Mutating a minibinder against Mycoplasma SmpB

The target is the SsrA-binding protein SmpB from Mycoplasma.

Target sequence: MAKVIAKNPLARWNFDLLETYQAGLVLEGWEVKSIRQKKVDLRGAYCLFRKQELYVVNMHVDRYMNAEGNEKRDRKLLLKKQELRKLALSQKMRGLTIVPVTLTLSPRGLVKLTIALGRGKSKFDKREKIKERDQLRQNRSYF

Starting binder: MILELDPEHIGKVYQALGEESDVWVDPIIMEDGTVEFEVDSDGVSEEEVKRVEERIKELVEEANQ

Here is the predicted structure of the unmutated complex.
Amino acid sequence: MAKVIAKNPLARWNFDLLETYQAGLVLEGWEVKSIRQKKVDLRGAYCLFRKQELYVVNMHVDRYMNAEGNEKRDRKLLLKKQELRKLALSQKMRGLTIVPVTLTLSPRGLVKLTIALGRGKSKFDKREKIKERDQLRQNRSYF
Amino acid sequence: MILELDPEHIGKVYQALGEESDVWVDPIIMEDGTVEFEVDSDGVSEEEVKRVEERIKELVEEANQ
């Protein structure tokens, strides 16, 4: 049974999620170790294409012990060619965003990222669920 | 399975393998710059795992040419 490592709560908050896909990631050894310890954060992460390849950006993986590496490096996503074509077309033609949703481990410890096509929610739809004055005042208390 | 491969080429090896197999494979970049390919054997016959590993080796050799 797959183990849930991290969820992106902002995915469902900001988007109506449609189709989902499972992606692999190109990871370094220290990143795999940190992910297995749930030392990863998907909040604020998103996916984008570069040179016809899909990347997850702003995904944080805590350093593992004394490992050297960039905790927020862009990480290449691995999908089948047909899946990448469908994602790219859906983003361009349907105006959808590609968002990371859930990071899981297989029983053998293989890392899988669930990504989804999402349709953005309007600002007014969120108005009653978010108290914007409360969010703005959070920065003032910092000082 | 650890192979010499420029990590830049991982994507094309993965894409080529995906044209002929649904077996899940994780590439991991090792500290010495080599790439470990972990094949998910769960629910996959030993024969199919061996075939996928042999195919990965061939694709990596092609990428290194």

All structures and binding outcomes here are computed, not measured.

Step 1, Y14->N + G18->D + D40->Y on the binder, is predicted to bind far worse than the start. Originally Y14 rests on target L78 and L79, G18 grazes target K80, and D40 lies against target L110. The variant has no reliable placement. Losing an aromatic cover for the leucines could matter, but the three mutations cannot be separated.

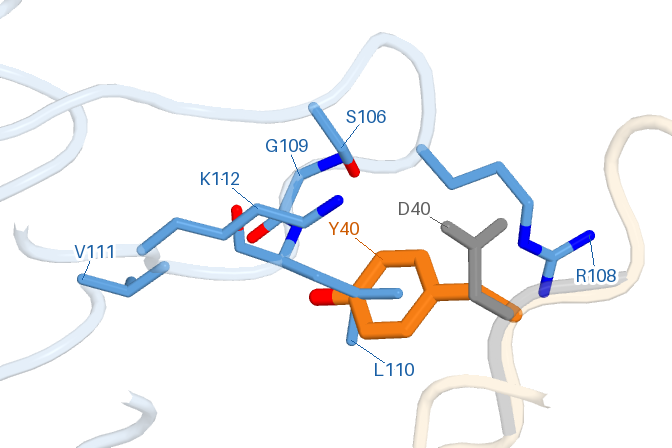
D40->Y overlaid on the earlier pose near target R108 and L110, with the old side chain gray, the new one orange and target residues blue. Only one of the repeated predictions is pictured each time, with dashes for its possible hydrogen bonds; the text goes by what most predictions agree on, which may be fewer bonds.

Step 2, D22->Y + I28->K + S41->D, gives a much poorer predicted binder. In the incumbent, the best design so far, D22 forms a salt bridge with target K80, I28 meets target V32, and S41 hydrogen-bonds to target R108. The variant does not dock convincingly, perhaps because it both removes a charge pair and charges a hydrophobic contact.

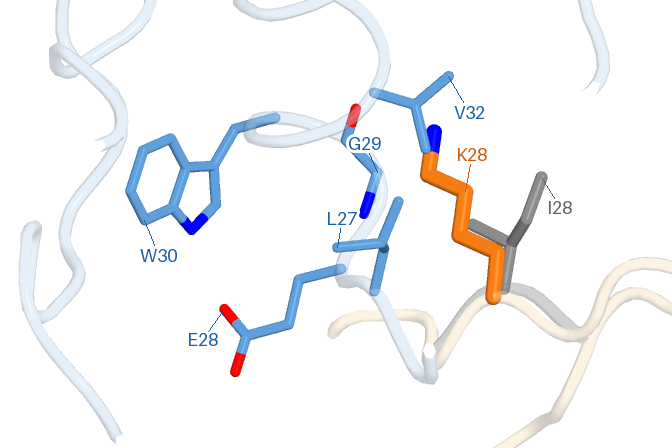
I28->K superimposed on the earlier pose, by target E28 and V32.

In step 3, D26->Y + V39->Q + S41->E is predicted to diminish binding sharply. Binder D26, on strand 2, touches target L110 and hydrogen-bonds to the V111 backbone, while V39 skims target R108 and S41 bonds to it. No clear binding mode survives. Tyrosine may be too bulky to replace the aspartate, though any of the three could be responsible.

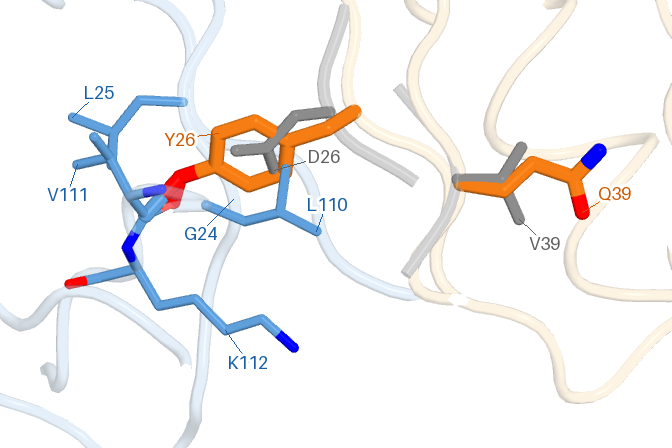
D26->Y + V39->Q with target L110, V111 and K112.

Step 4 makes Y14->V alone, and predicted binding is much weaker. From helix 1, valine still reaches target L78 but loses L79. A new hydrogen bond from binder E19 to the target K81 backbone does not compensate, suggesting that this patch needs a side chain large enough to span both leucines.

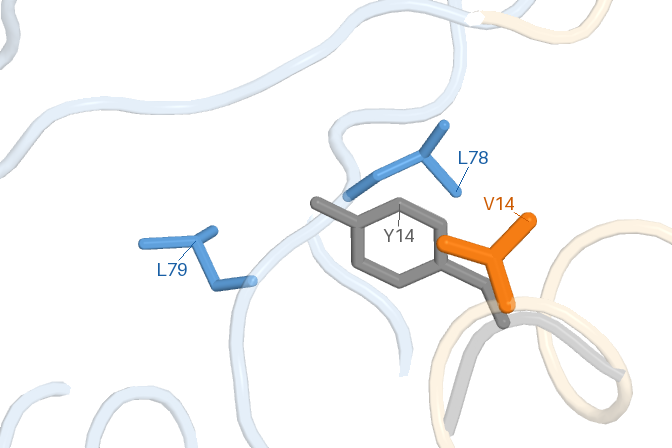
Y14->V beside target L78 and L79.

Step 5, W24->E + P27->W + V39->E, is expected to bind far worse. The binder's loop residue W24 spreads across target Q22, A23, G24, L110 and K112, and P27 sits on target L78. The variant cannot be placed with confidence. Glutamate probably cannot replace that broad ring surface, and tryptophan at 27 may crowd the strand.

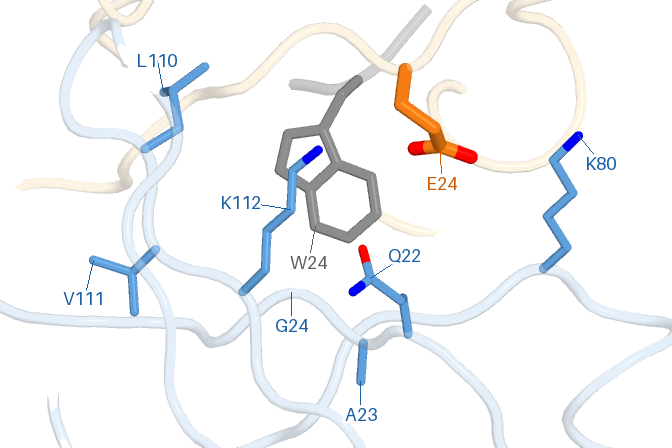
W24->E laid over the earlier pose, near target A23, G24, L110 and K112.

With step 6, Q15->Y + D22->L + D40->N, the design becomes a far poorer predicted binder. Binder Q15, on helix 1, hydrogen-bonds to the backbone of target L79 and K81, while D22 pairs with target K80 and D40 contacts target L110. The new pose is uncertain, plausibly because several polar groups change together.

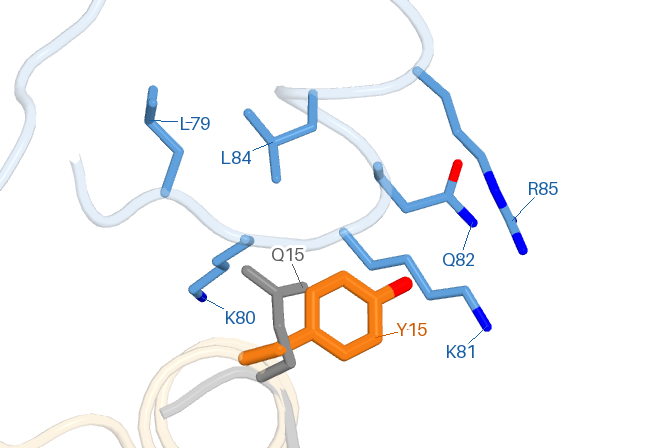
Q15->Y on the earlier pose, alongside target L79, K80 and K81.

Step 7, P27->M, is predicted to bind much more weakly. Methionine keeps proline's contact with target L78, and the contact with target E28 shifts from binder I29 to I28. A longer side chain might nudge strand 2, but these small changes hardly explain so large a loss.

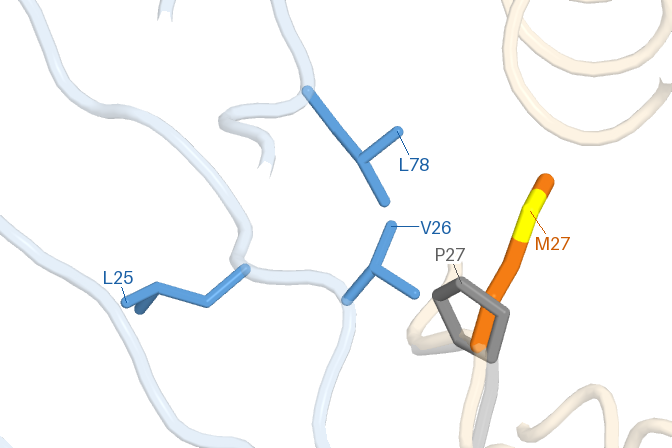
P27->M with target L25, V26 and L78.

Step 8 tries D26->I, which greatly diminishes predicted binding. Isoleucine could suit target L110, but its side chain cannot hydrogen-bond to the target V111 backbone, and no dependable pose emerges. The aspartate seems to be a polar anchor, even with hydrophobic neighbours.

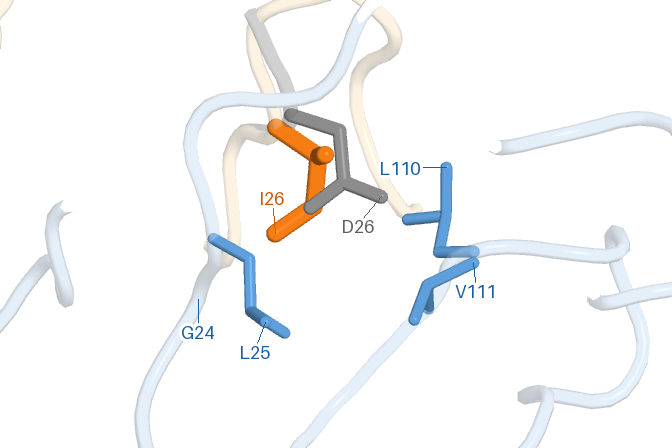
D26->I next to target L110 and V111.

Step 9, S21->N, yields a far poorer predicted binder. This loop serine only brushes target K80, and asparagine makes no lasting contact. The contacts do not account for the size of the drop.

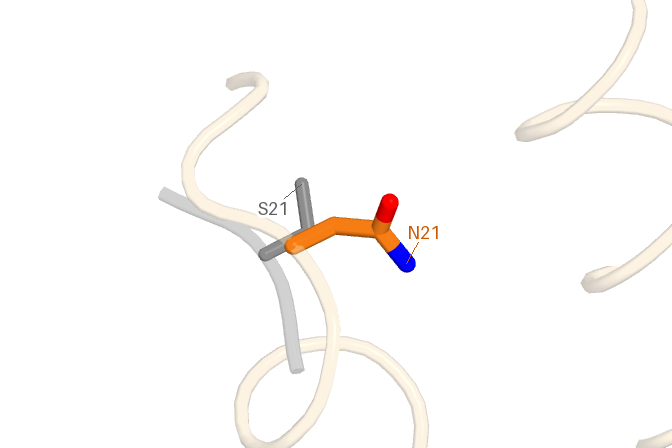
S21->N, with no target residue near enough to draw.

In step 10, E8->L is predicted to bind worse. Either residue on helix 1 only grazes target K76, so the contacts offer little explanation. Losing a negative charge near that lysine is one possibility.

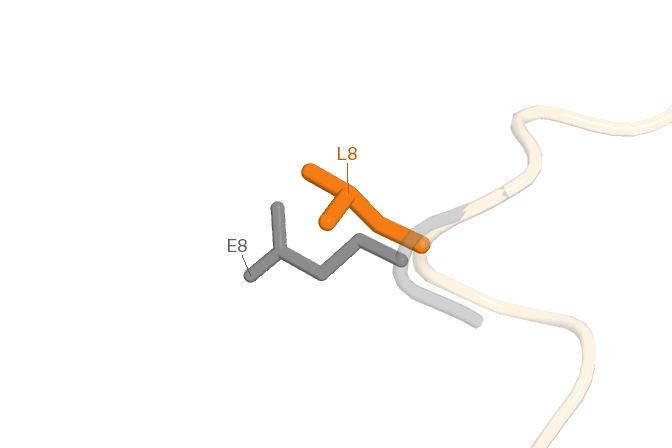
E8->L, with no target residue within drawing range.

Step 11, I28->Q, is modelled as binding far worse. Isoleucine on strand 2 nestles against target V32, whereas the glutamine variant finds no settled position. A polar amide is probably a poor partner for valine.

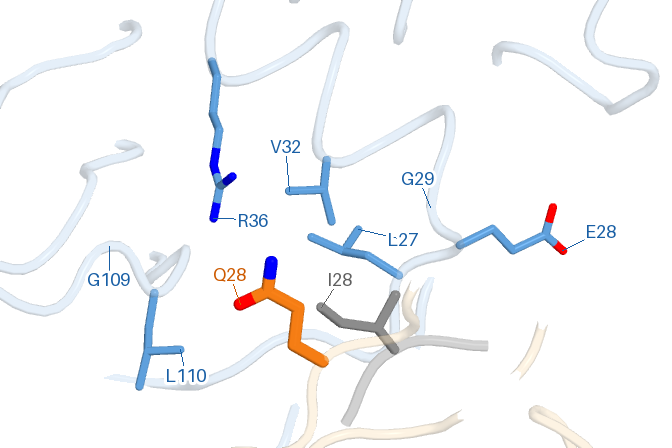
I28->Q near target G29, V32 and R36.

Step 12, I28->A, is also a much poorer predicted binder. Alanine is nonpolar, yet the pose is again unreliable. Together with the lysine and glutamine variants, this suggests that target V32 calls for both hydrophobicity and reach.

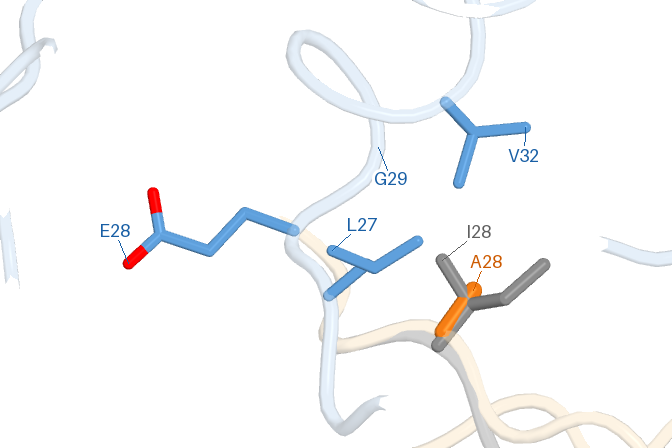
I28->A overlaid on the earlier pose, by target G29 and V32.

Step 13, P27->A, is predicted to bind far more tightly and becomes the incumbent. Alanine trades proline's packing on target L78 for light touches on L25, V26, L27 and L78. Binder Q15 gains target L84 and binder I28 gains target E28, while binder I29 loses E28 and its backbone bond to target G29. A small residue may let the strand settle differently, though the contacts do not clearly explain the gain.

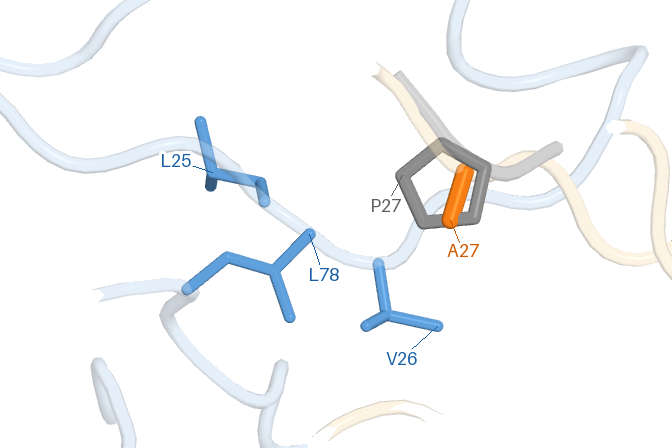
P27->A facing target L25, V26 and L78.

Step 14 adds D22->N + E38->M + D42->N to that design and is predicted to bind worse. The salt bridge from binder 22 to target K80 becomes a hydrogen bond, 42 loosens its contact with target R108, and 38 stays on target L110. Removing three acids plausibly weakens attraction to this basic surface.

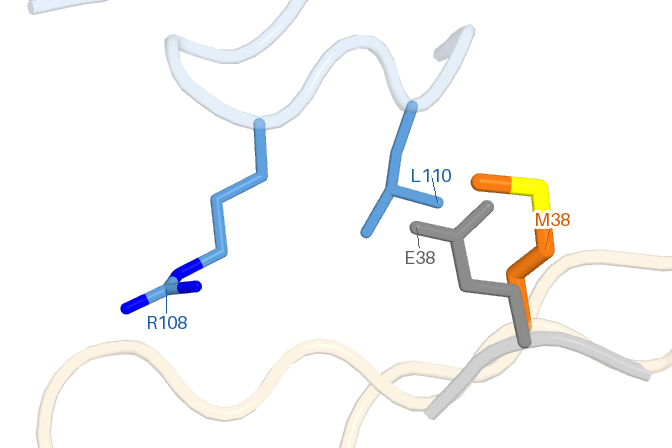
E38->M beside target R108 and L110.

Step 15, G11->A + Y14->W + A27->P, is predicted to boost binding, so all three are carried forward, undoing the earlier alanine. Binder W14 covers target L78 and L79, A11 stays marginal near target E53, K76 and L78, and P27 returns to L78. Binder I29 recovers its target E28 and G29 contacts. Binder Q15 bonds to the target L79 backbone but leaves L84, and the links from binder D22 to target K80 and binder E8 to target K76 disappear. The larger ring may cover the leucines better, but no variant isolates it.

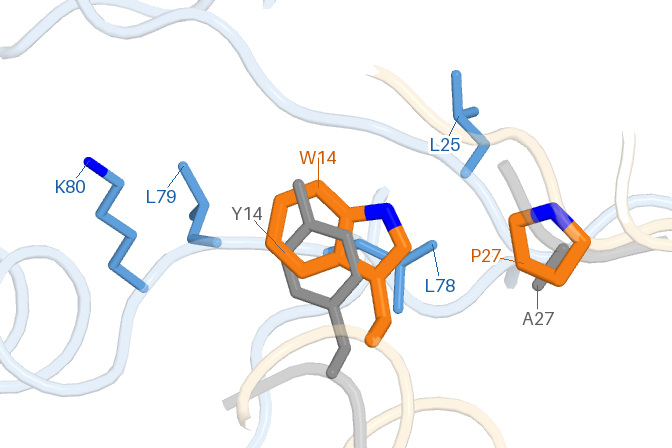
Y14->W + A27->P with target L25, L78, L79 and K80.

Step 16, I10->V + D26->P + E38->R, is expected to bind far more weakly than the new incumbent. There, binder I10 leans on target V26, D26 bonds to the target V111 backbone, and E38, on strand 3, forms a salt bridge with target R36. The variant lacks a trustworthy pose. Proline would forfeit the hydrogen bond and could distort the strand, while arginine could repel R36.

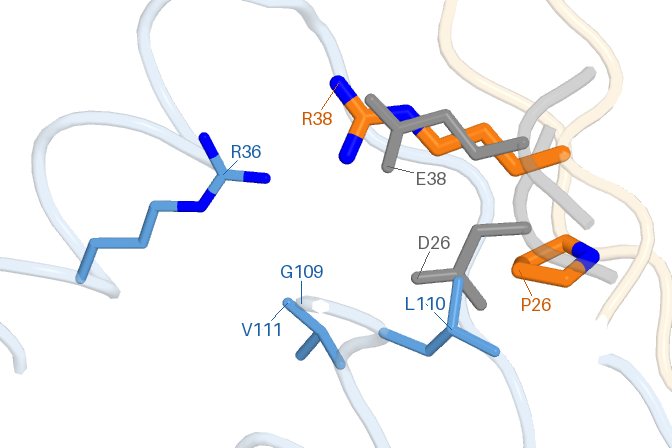
D26->P + E38->R near target R36, L110 and V111.

Step 17, I29->M + D40->E + S41->T, leaves predicted binding about the same, and the incumbent stays. Binder M29 keeps the backbone bonds to target L27 and G29 and adds packing on L27. E40 gains a hydrogen bond to target S106, while T41 touches target R108 without serine's hydrogen bond. Binder E38 also picks up target L110, and the V39 backbone bonds to R108. More contacts need not mean a better prediction.

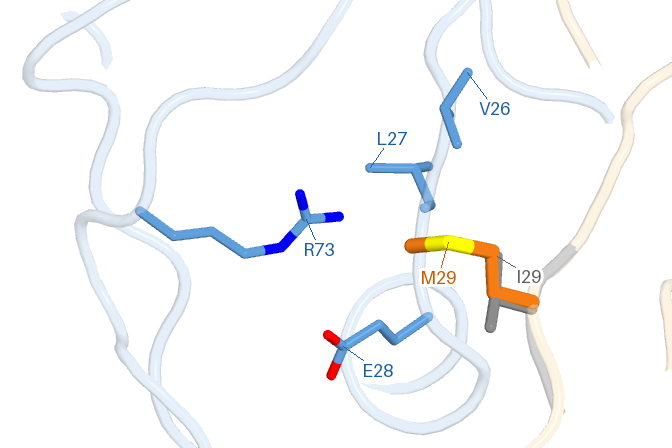
I29->M alongside target V26, L27 and E28.

The best design comes from step 15. It differs from the start only by G11->A + Y14->W and is a far better predicted binder, with a confidently modelled interface.

Final binder: MILELDPEHIAKVWQALGEESDVWVDPIIMEDGTVEFEVDSDGVSEEEVKRVEERIKELVEEANQ

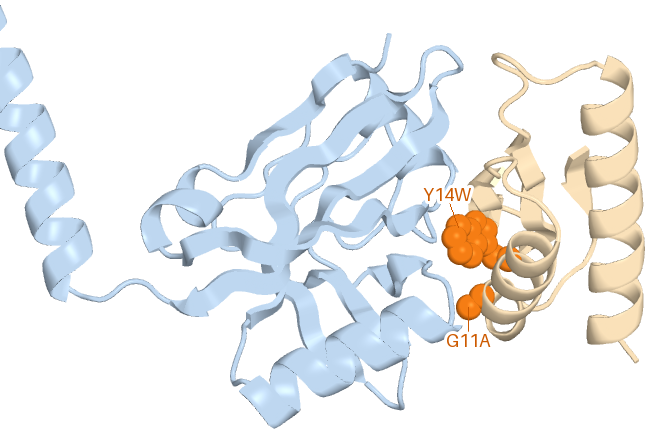
The final complex, with the target pale blue, the binder pale orange, and the changed side chains A11 and W14 as orange spheres.

The predictions favor a binder whose strand 2 pairs, through residue 29, with the backbone of target L27 and G29. Isoleucine or methionine appears acceptable there. Along that strand they favor a sizeable hydrophobic residue at 28 for target V32, aspartate at 26 for the target V111 backbone, and compact alanine or proline at 27. Helix 1 does best with a large aromatic at 14 over target L78 and L79, here tryptophan accompanied by A11.

On weaker evidence from combined mutations, they also favor keeping binder W24 across target A23, G24, L110 and K112, Q15 at the target L79 backbone, and acids facing the target's lysines and arginines. They disfavor shrinking 14 or 28, making 28 polar, putting a long side chain at 27 or replacing D26. Even peripheral positions deserve caution, since mutating binder S21 or E8 lowers predicted binding.